Fitting a nanobody to the helical face of HPr

The surface covered by this nanobody was a patch of helices and adjoining loops on the phosphocarrier protein HPr from Eubacteriales. All structures and binding effects described here were computed, and only experiments could confirm them.

The target sequence was: MKQFEFALQNEHGLHARPAGLFIQTCNKFQSAVSLYKADQKYNGKSMLGILKMAASKGDVIRVEVEGTDESDAIAEIKVLIHSNFGE

The starting nanobody was: QVKLQESGGGLVQPGESLTLSCAVSVRVSSLDTTGWYRQAPGKQREMVASIDRGGRTYYLDSVKGRFTVSRDNTKNTVKLQMNSLKPEDTAIYYCNALRRSGSDVDEYWGQGTQVTVSS

Residues were numbered sequentially along each chain, without an antibody numbering scheme; CDR1, CDR2 and CDR3 were the nanobody's binding loops. Each step edited the best design so far and was compared with it. The starting design had no reliable placement on the target.

The first step put glycine in place of Ser50 in CDR2 and isoleucine in place of Leu98 in CDR3, and it ranked worse. One edit removed a small polar side chain and the other moved a hydrocarbon branch. The binder still had no dependable position, so contacts offered no explanation.

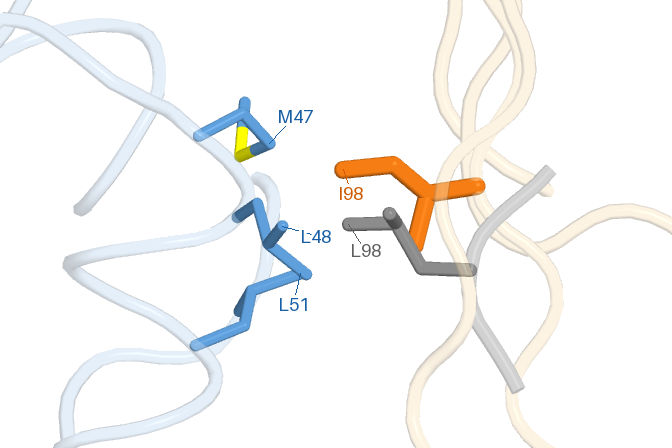
Isoleucine in place of Leu98 near target Met47, Leu48 and Leu51, with old side chains gray, new ones orange and target residues blue in the close-ups. Here and below, any dashes link polar atoms that lie close in one sampled model; the description keeps to bonds found in a majority of the models.

Phenylalanine in place of Thr33 in CDR1, with leucine in place of Arg99 in CDR3, was predicted to be harmful. Both edits added hydrophobic surface, yet the placement remained uncertain, and the starting design was kept.

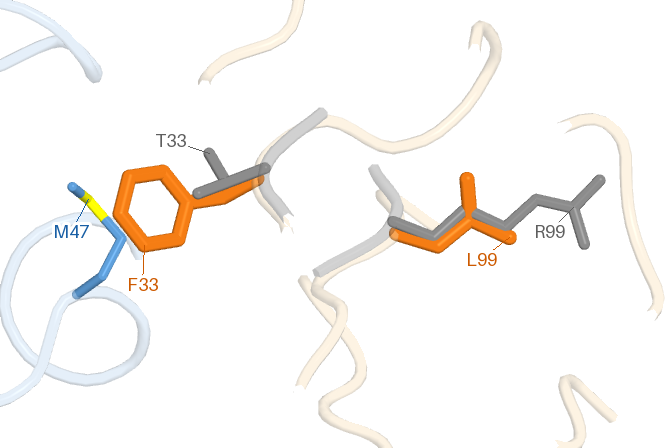
Phe33 and Leu99 with target Met47, the old binder overlaid on the new pose.

Valine in place of Thr33, tryptophan in place of Tyr58 in CDR2 and valine in place of Arg99 gave a large predicted gain. A well-defined complex appeared. Val33, bearing a methyl where threonine had a hydroxyl, lay against the target's hydrophobic Met47 and Leu51. Trp58 spread over target Gly20, Leu21 and Gln24 and hydrogen-bonded to the Gly20 backbone; glycine's lack of a side chain plausibly left room for the broad ring. Val99 made no lasting contact. The credit could not be divided, and all three edits were carried forward.

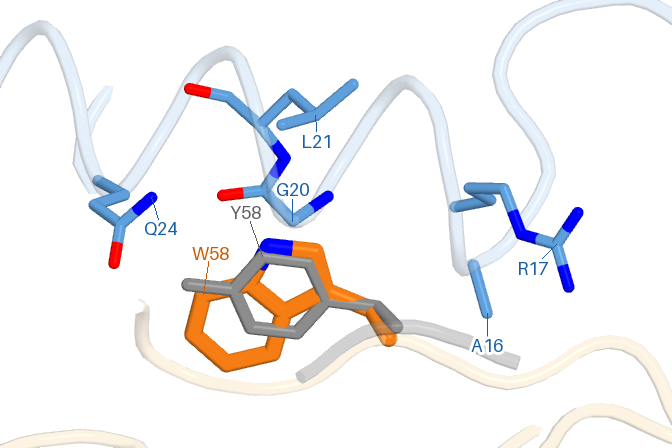
Tryptophan in place of Tyr58 beside target Ala16, Arg17, Gly20, Leu21 and Gln24.

Next came glutamate in place of Asp32 in CDR1, lysine in place of Arg56 in CDR2 and glutamate in place of Asp104 in CDR3, which ranked far worse. Glu32 reached target Leu51 more fully, but Lys56 only grazed target His15 and Ala16, whereas arginine had rested against His15. Glu104 lost aspartate's salt bridge to target Lys52, and binder Val105 left Leu51. Preserving every charge had not preserved the geometry.

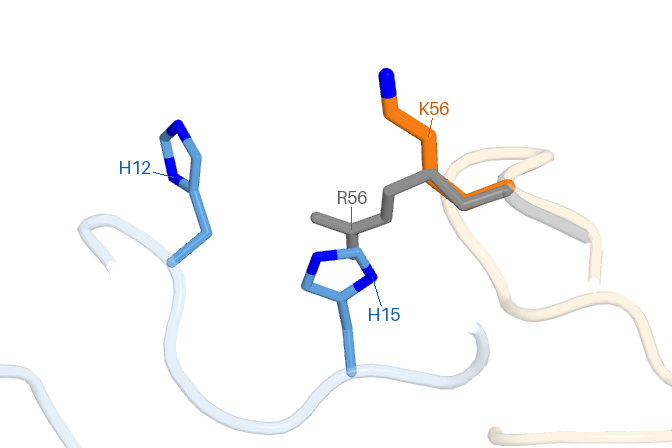
Lysine in place of Arg56 near target His12 and His15.

The calculation strongly disfavored isoleucine in place of Leu98, lysine in place of Arg100 and glutamate in place of Asp104, all in CDR3. Ile98 kept leucine's contacts with target Met47, Leu48 and Leu51, and binder Val33 gained one with Ala16. However, Lys100 gave up arginine's packing on target Leu51 and its hydrogen bond to that backbone. The salt bridge and the Val105 contact vanished again, suggesting that the longer acid at 104 disturbed this loop.

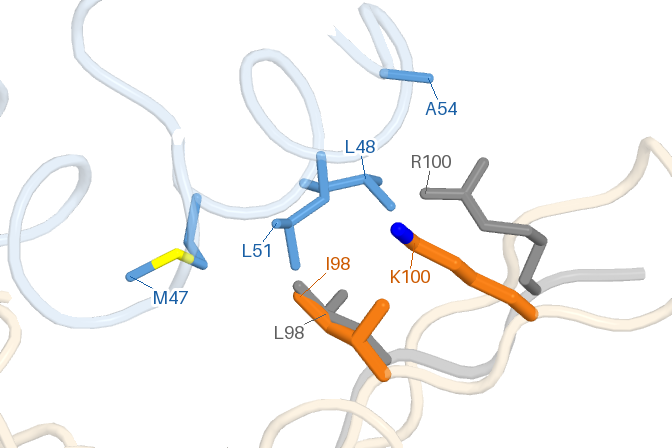
Ile98 and Lys100 beside target Met47, Leu48, Leu51 and Ala54.

Asparagine in place of Asp52 in CDR2, tyrosine in place of Arg56 and valine in place of Arg100 brought a large predicted loss. The binder no longer settled reliably. Asp52 and Arg100 had hydrogen-bonded to the backbone of target Ala16 and Leu51, respectively, and Arg56 had leaned on His15. Valine's side chain could form no such bond, though any of the edits might have been responsible.

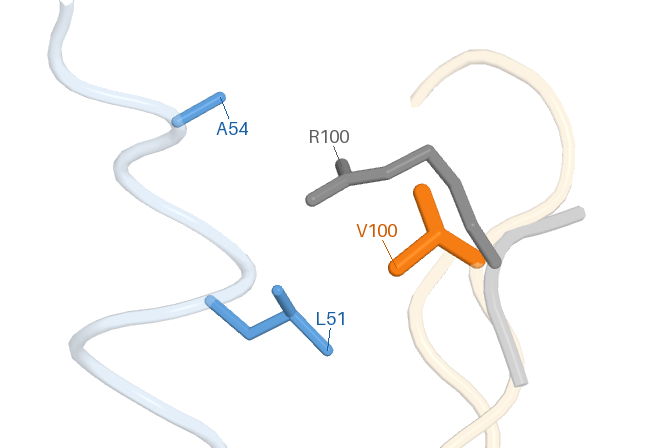
Valine in place of Arg100 near target Leu51 and Ala54, overlaid on the earlier pose.

Glutamate in place of Asp32, glycine in place of Arg56 and isoleucine in place of Tyr59 in CDR2 ranked better. The longer Glu32 packed against target Leu51, which aspartate had only brushed, while Ile59, like tyrosine, hardly met Gln24. Gly56 surrendered the contact with target His15, and binder Asp52 gained a hydrogen bond to that histidine, perhaps because the bulky arginine was gone. Although binder Thr57 lost a backbone hydrogen bond to target Arg17, this became the best design so far.

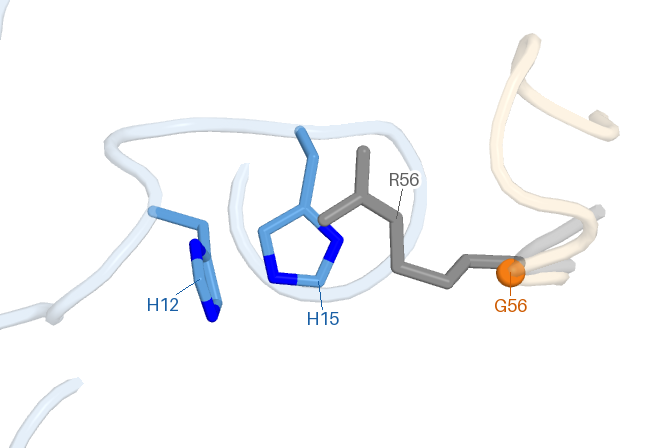
Glycine in place of Arg56 near target His12 and His15.

Leucine in place of Val33, methionine in place of Ser50 and aspartate in place of Arg100 were together predicted to be very harmful. Leu33 touched more of the target, adding Ala16 and Met47 to Leu51. But Met50 lost serine's light touch on Ala16 and Met47, and Asp100 lost the bond to the Leu51 backbone. A carboxylate cannot donate a hydrogen bond as arginine does, which may have mattered more than the extra packing.

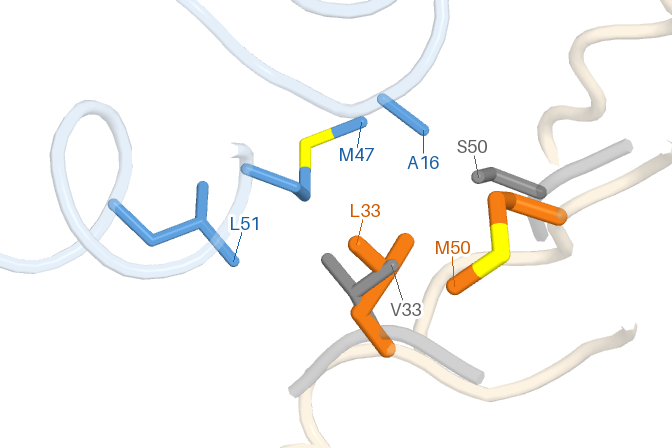
Leu33 and Met50 beside target Ala16, Met47 and Leu51.

A large predicted loss followed glutamate in place of Ser29 in CDR1, serine in place of Asp52 and tyrosine in place of Trp58. No trustworthy pose remained. Ser29 had made no stable contact, but Asp52 had bonded to target His15 and Ala16, and Trp58 to Gly20. Shrinking both probably weakened the modelled hold of CDR2.

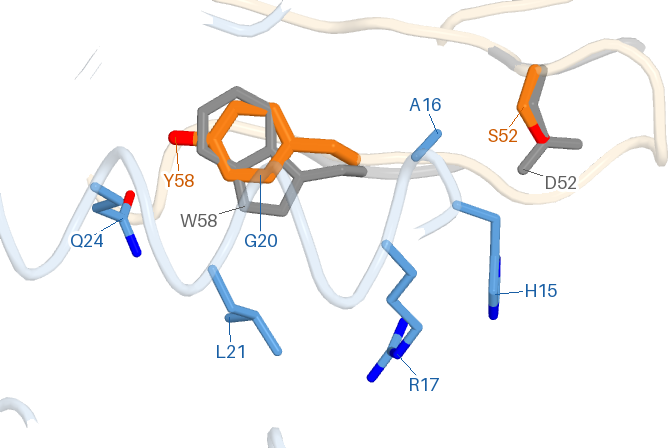
Ser52 and Tyr58 near target His15, Ala16, Arg17, Gly20 and Gln24, overlaid on the earlier pose.

With lysine in place of Thr57 in CDR2 and tyrosine in place of Trp58, the design ranked far worse. Tyr58 still covered target Gly20, Leu21 and Gln24, but its hydrogen bond went to Gln24 rather than the Gly20 backbone. Lys57, like threonine, only skimmed target Arg17. The smaller ring with its relocated bond, or the neighboring positive charges, could have accounted for the loss.

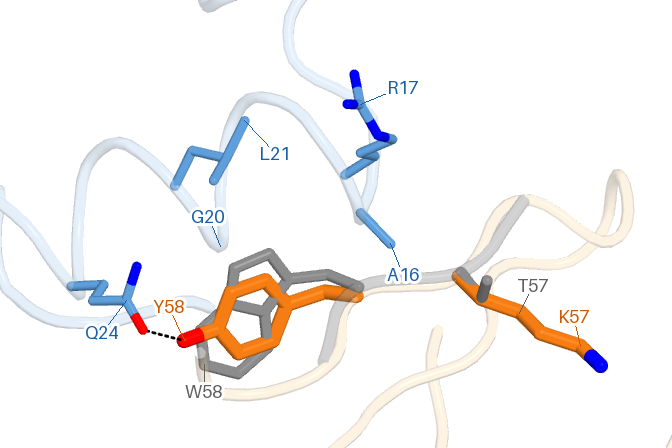
Lys57 and Tyr58 beside target Ala16, Arg17, Gly20, Leu21 and Gln24.

Tyrosine in place of Glu32, arginine in place of Gly56 and tyrosine in place of Trp58 were heavily disfavored. The placement became uncertain, leaving no support for the former contacts with target Leu51, Ala16 and Gly20. Every step that replaced Trp58 had fared badly, which suggested a preference for tryptophan, though that edit never came alone.

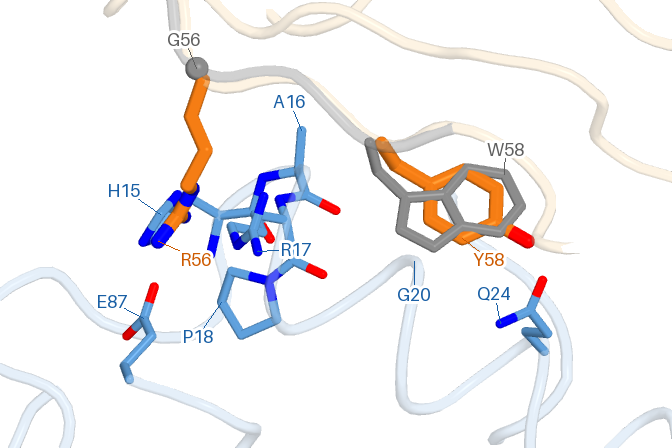
Arg56 and Tyr58 near target His15, Ala16, Arg17, Gly20 and Gln24, overlaid on the earlier pose.

Alanine in place of Thr34 in CDR1 and serine in place of Asp106 in CDR3 were predicted to be helpful. Neither position touched the target consistently before or after, so contacts did not explain the gain. An effect on the shape of the binder's loops was one possibility. Both edits joined the best design so far.

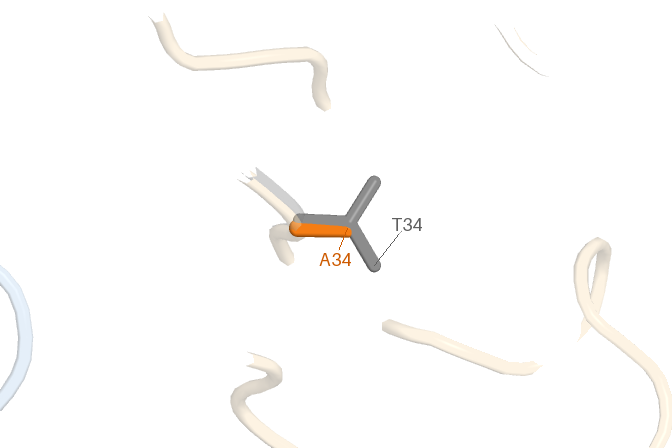
Alanine in place of Thr34, with no target residue near enough to draw.

The step with glutamate in place of Gly56, phenylalanine in place of Thr57 and tyrosine in place of Glu107 in CDR3 ranked much worse. Gly56 and Thr57 had sat at the fringe of target Ala16 and Arg17, and Glu107 had lain against Leu48. All three side chains grew and the pose became unreliable, possibly through crowding.

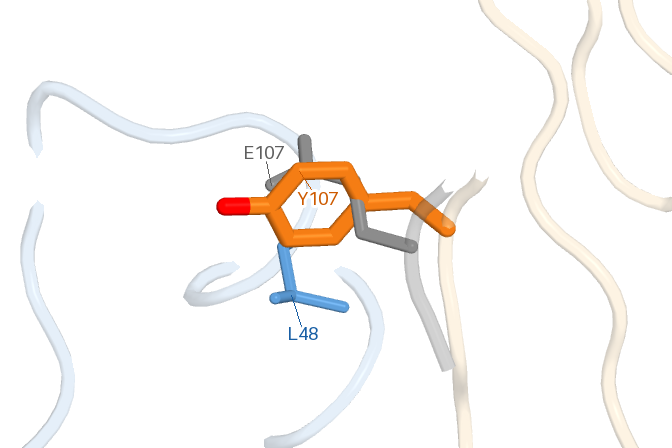
Tyrosine in place of Glu107 near target Leu48.

Lysine in place of Gly56 and valine in place of Leu98 produced a large predicted loss. The binder again lacked a convincing position. Valine may have been too short to span target Met47, Leu48 and Leu51 as leucine had, while lysine brought bulk and charge back near Ala16.

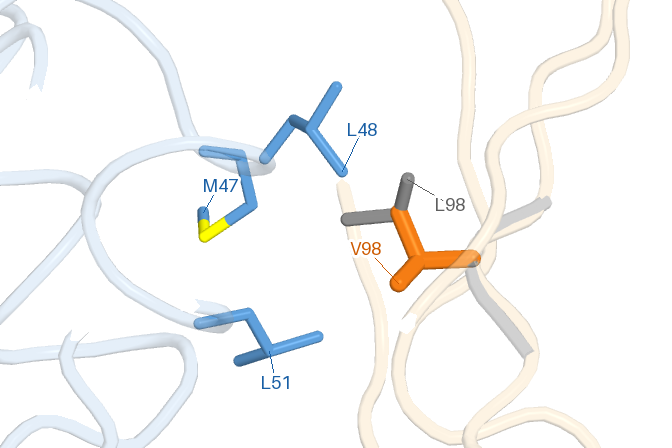
Valine in place of Leu98 near target Met47, Leu48 and Leu51, overlaid on the earlier pose.

Glycine in place of Ser50, tyrosine in place of Asp52 and asparagine in place of Arg100 were strongly disfavored. No dependable complex emerged. The edits removed serine's slight contacts, the carboxylate that had engaged target His15 and Ala16, and the long donor that had reached the Leu51 backbone, so several causes were plausible.

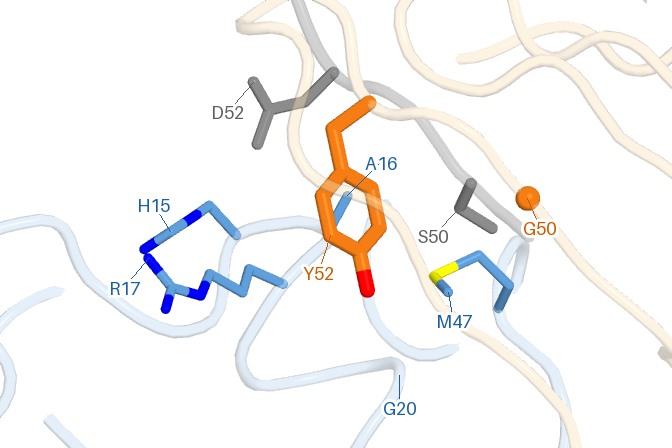
Gly50 and Tyr52 near target His15, Ala16, Arg17, Gly20 and Met47.

Aspartate in place of Ser50 and aspartate in place of Glu107 ranked far worse. With the placement in doubt, the cause could only be inferred. Asp50 would have put a charge beside the nonpolar target Ala16 and Met47, and Asp107 had less reach toward Leu48 than glutamate.

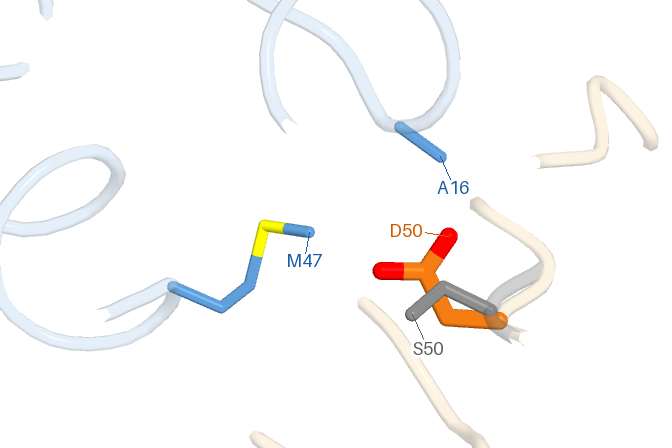
Aspartate in place of Ser50 near target Ala16 and Met47, overlaid on the earlier pose.

Aspartate in place of Glu32, arginine in place of Gly56 and lysine in place of Arg100 were predicted to be very harmful. Asp32 fell away from target Leu51, and Lys100 packed there without arginine's backbone bond. Arg56 returned to target His15, while binder Asp52 lost its bond to the Ala16 backbone. Packing had apparently been a poor exchange for hydrogen bonds.

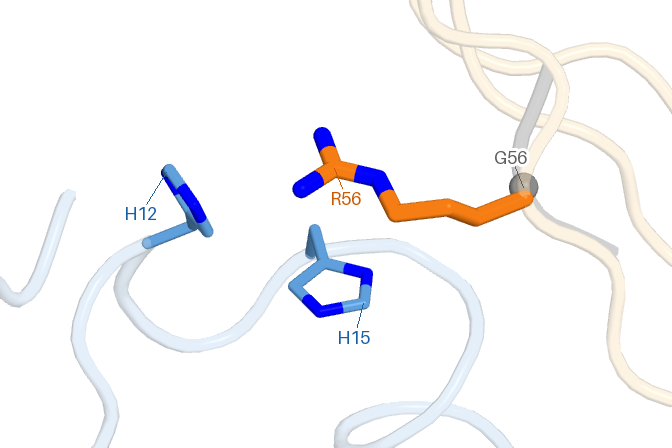
Arginine in place of Gly56 near target His12 and His15.

Isoleucine in place of Val33, phenylalanine in place of Leu98 and isoleucine in place of Glu107 gave a large predicted loss. The binder shifted on the target. Phe98 still met Met47, Leu48 and Leu51, but Ile33 moved from Leu51 to Met47, and Ile107 lost Leu48. The larger groups at 33 and 98 may have pushed the surfaces out of register.

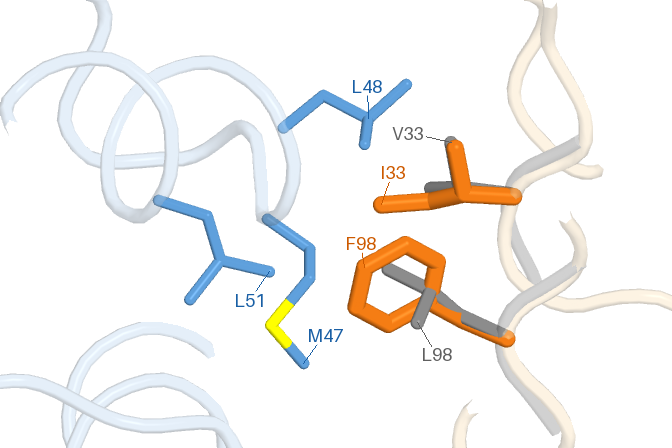
Ile33 and Phe98 beside target Met47, Leu48 and Leu51, the old binder overlaid on the new pose.

The best design overall was the one completed by Ala34 and Ser106, which also carried Glu32, Val33, Gly56, Trp58, Ile59 and Val99. It ranked far better than the start and had a confidently predicted interface.

Its sequence was: QVKLQESGGGLVQPGESLTLSCAVSVRVSSLEVAGWYRQAPGKQREMVASIDRGGGTWILDSVKGRFTVSRDNTKNTVKLQMNSLKPEDTAIYYCNALVRSGSDVSEYWGQGTQVTVSS

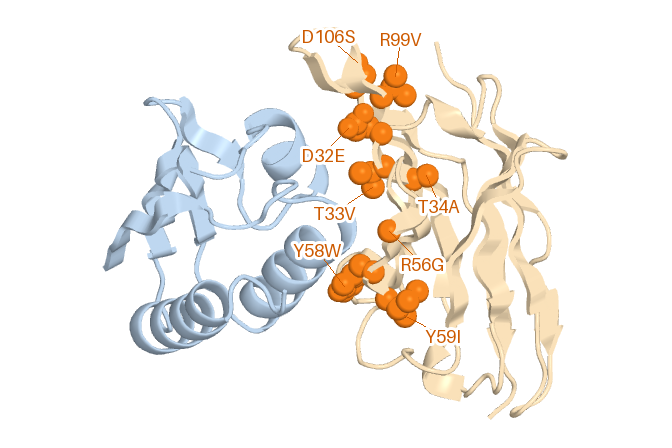
The whole final complex, with the target pale blue, the binder pale orange and side chains that differ from the start as orange spheres.

The predictions favored close-fitting hydrocarbon over the target's Met47, Leu48 and Leu51, supplied by binder Val33, Leu98 and Val105 and flanked by the long side chains of Glu32 and Glu107. Val105 also lay against target Lys52, although the earlier Asp104 salt bridge was not among the final contacts. Around this patch they favored hydrogen bonds to exposed backbone: an acid at binder position 52 for Ala16 and the neighboring His15, a broad tryptophan at 58 for Gly20, and arginine at 100 for Leu51. The unedited framework helped cover the site, with the binder's Met47 on target Ile23 and Met47, and its Leu60 and Asp61 on Gln24, the latter with hydrogen bonds.

The calculation favored keeping binder positions 50 and 56 small. It disfavored combinations that replaced Asp52, Trp58 or Arg100, enlarged Val33, reshaped Leu98 or Glu107, or lengthened Asp104. Because edits always came in groups, these preferences remained inferences, but they suggested that this surface called for side chains of the right length and shape, with similar charge or greasiness seldom being enough.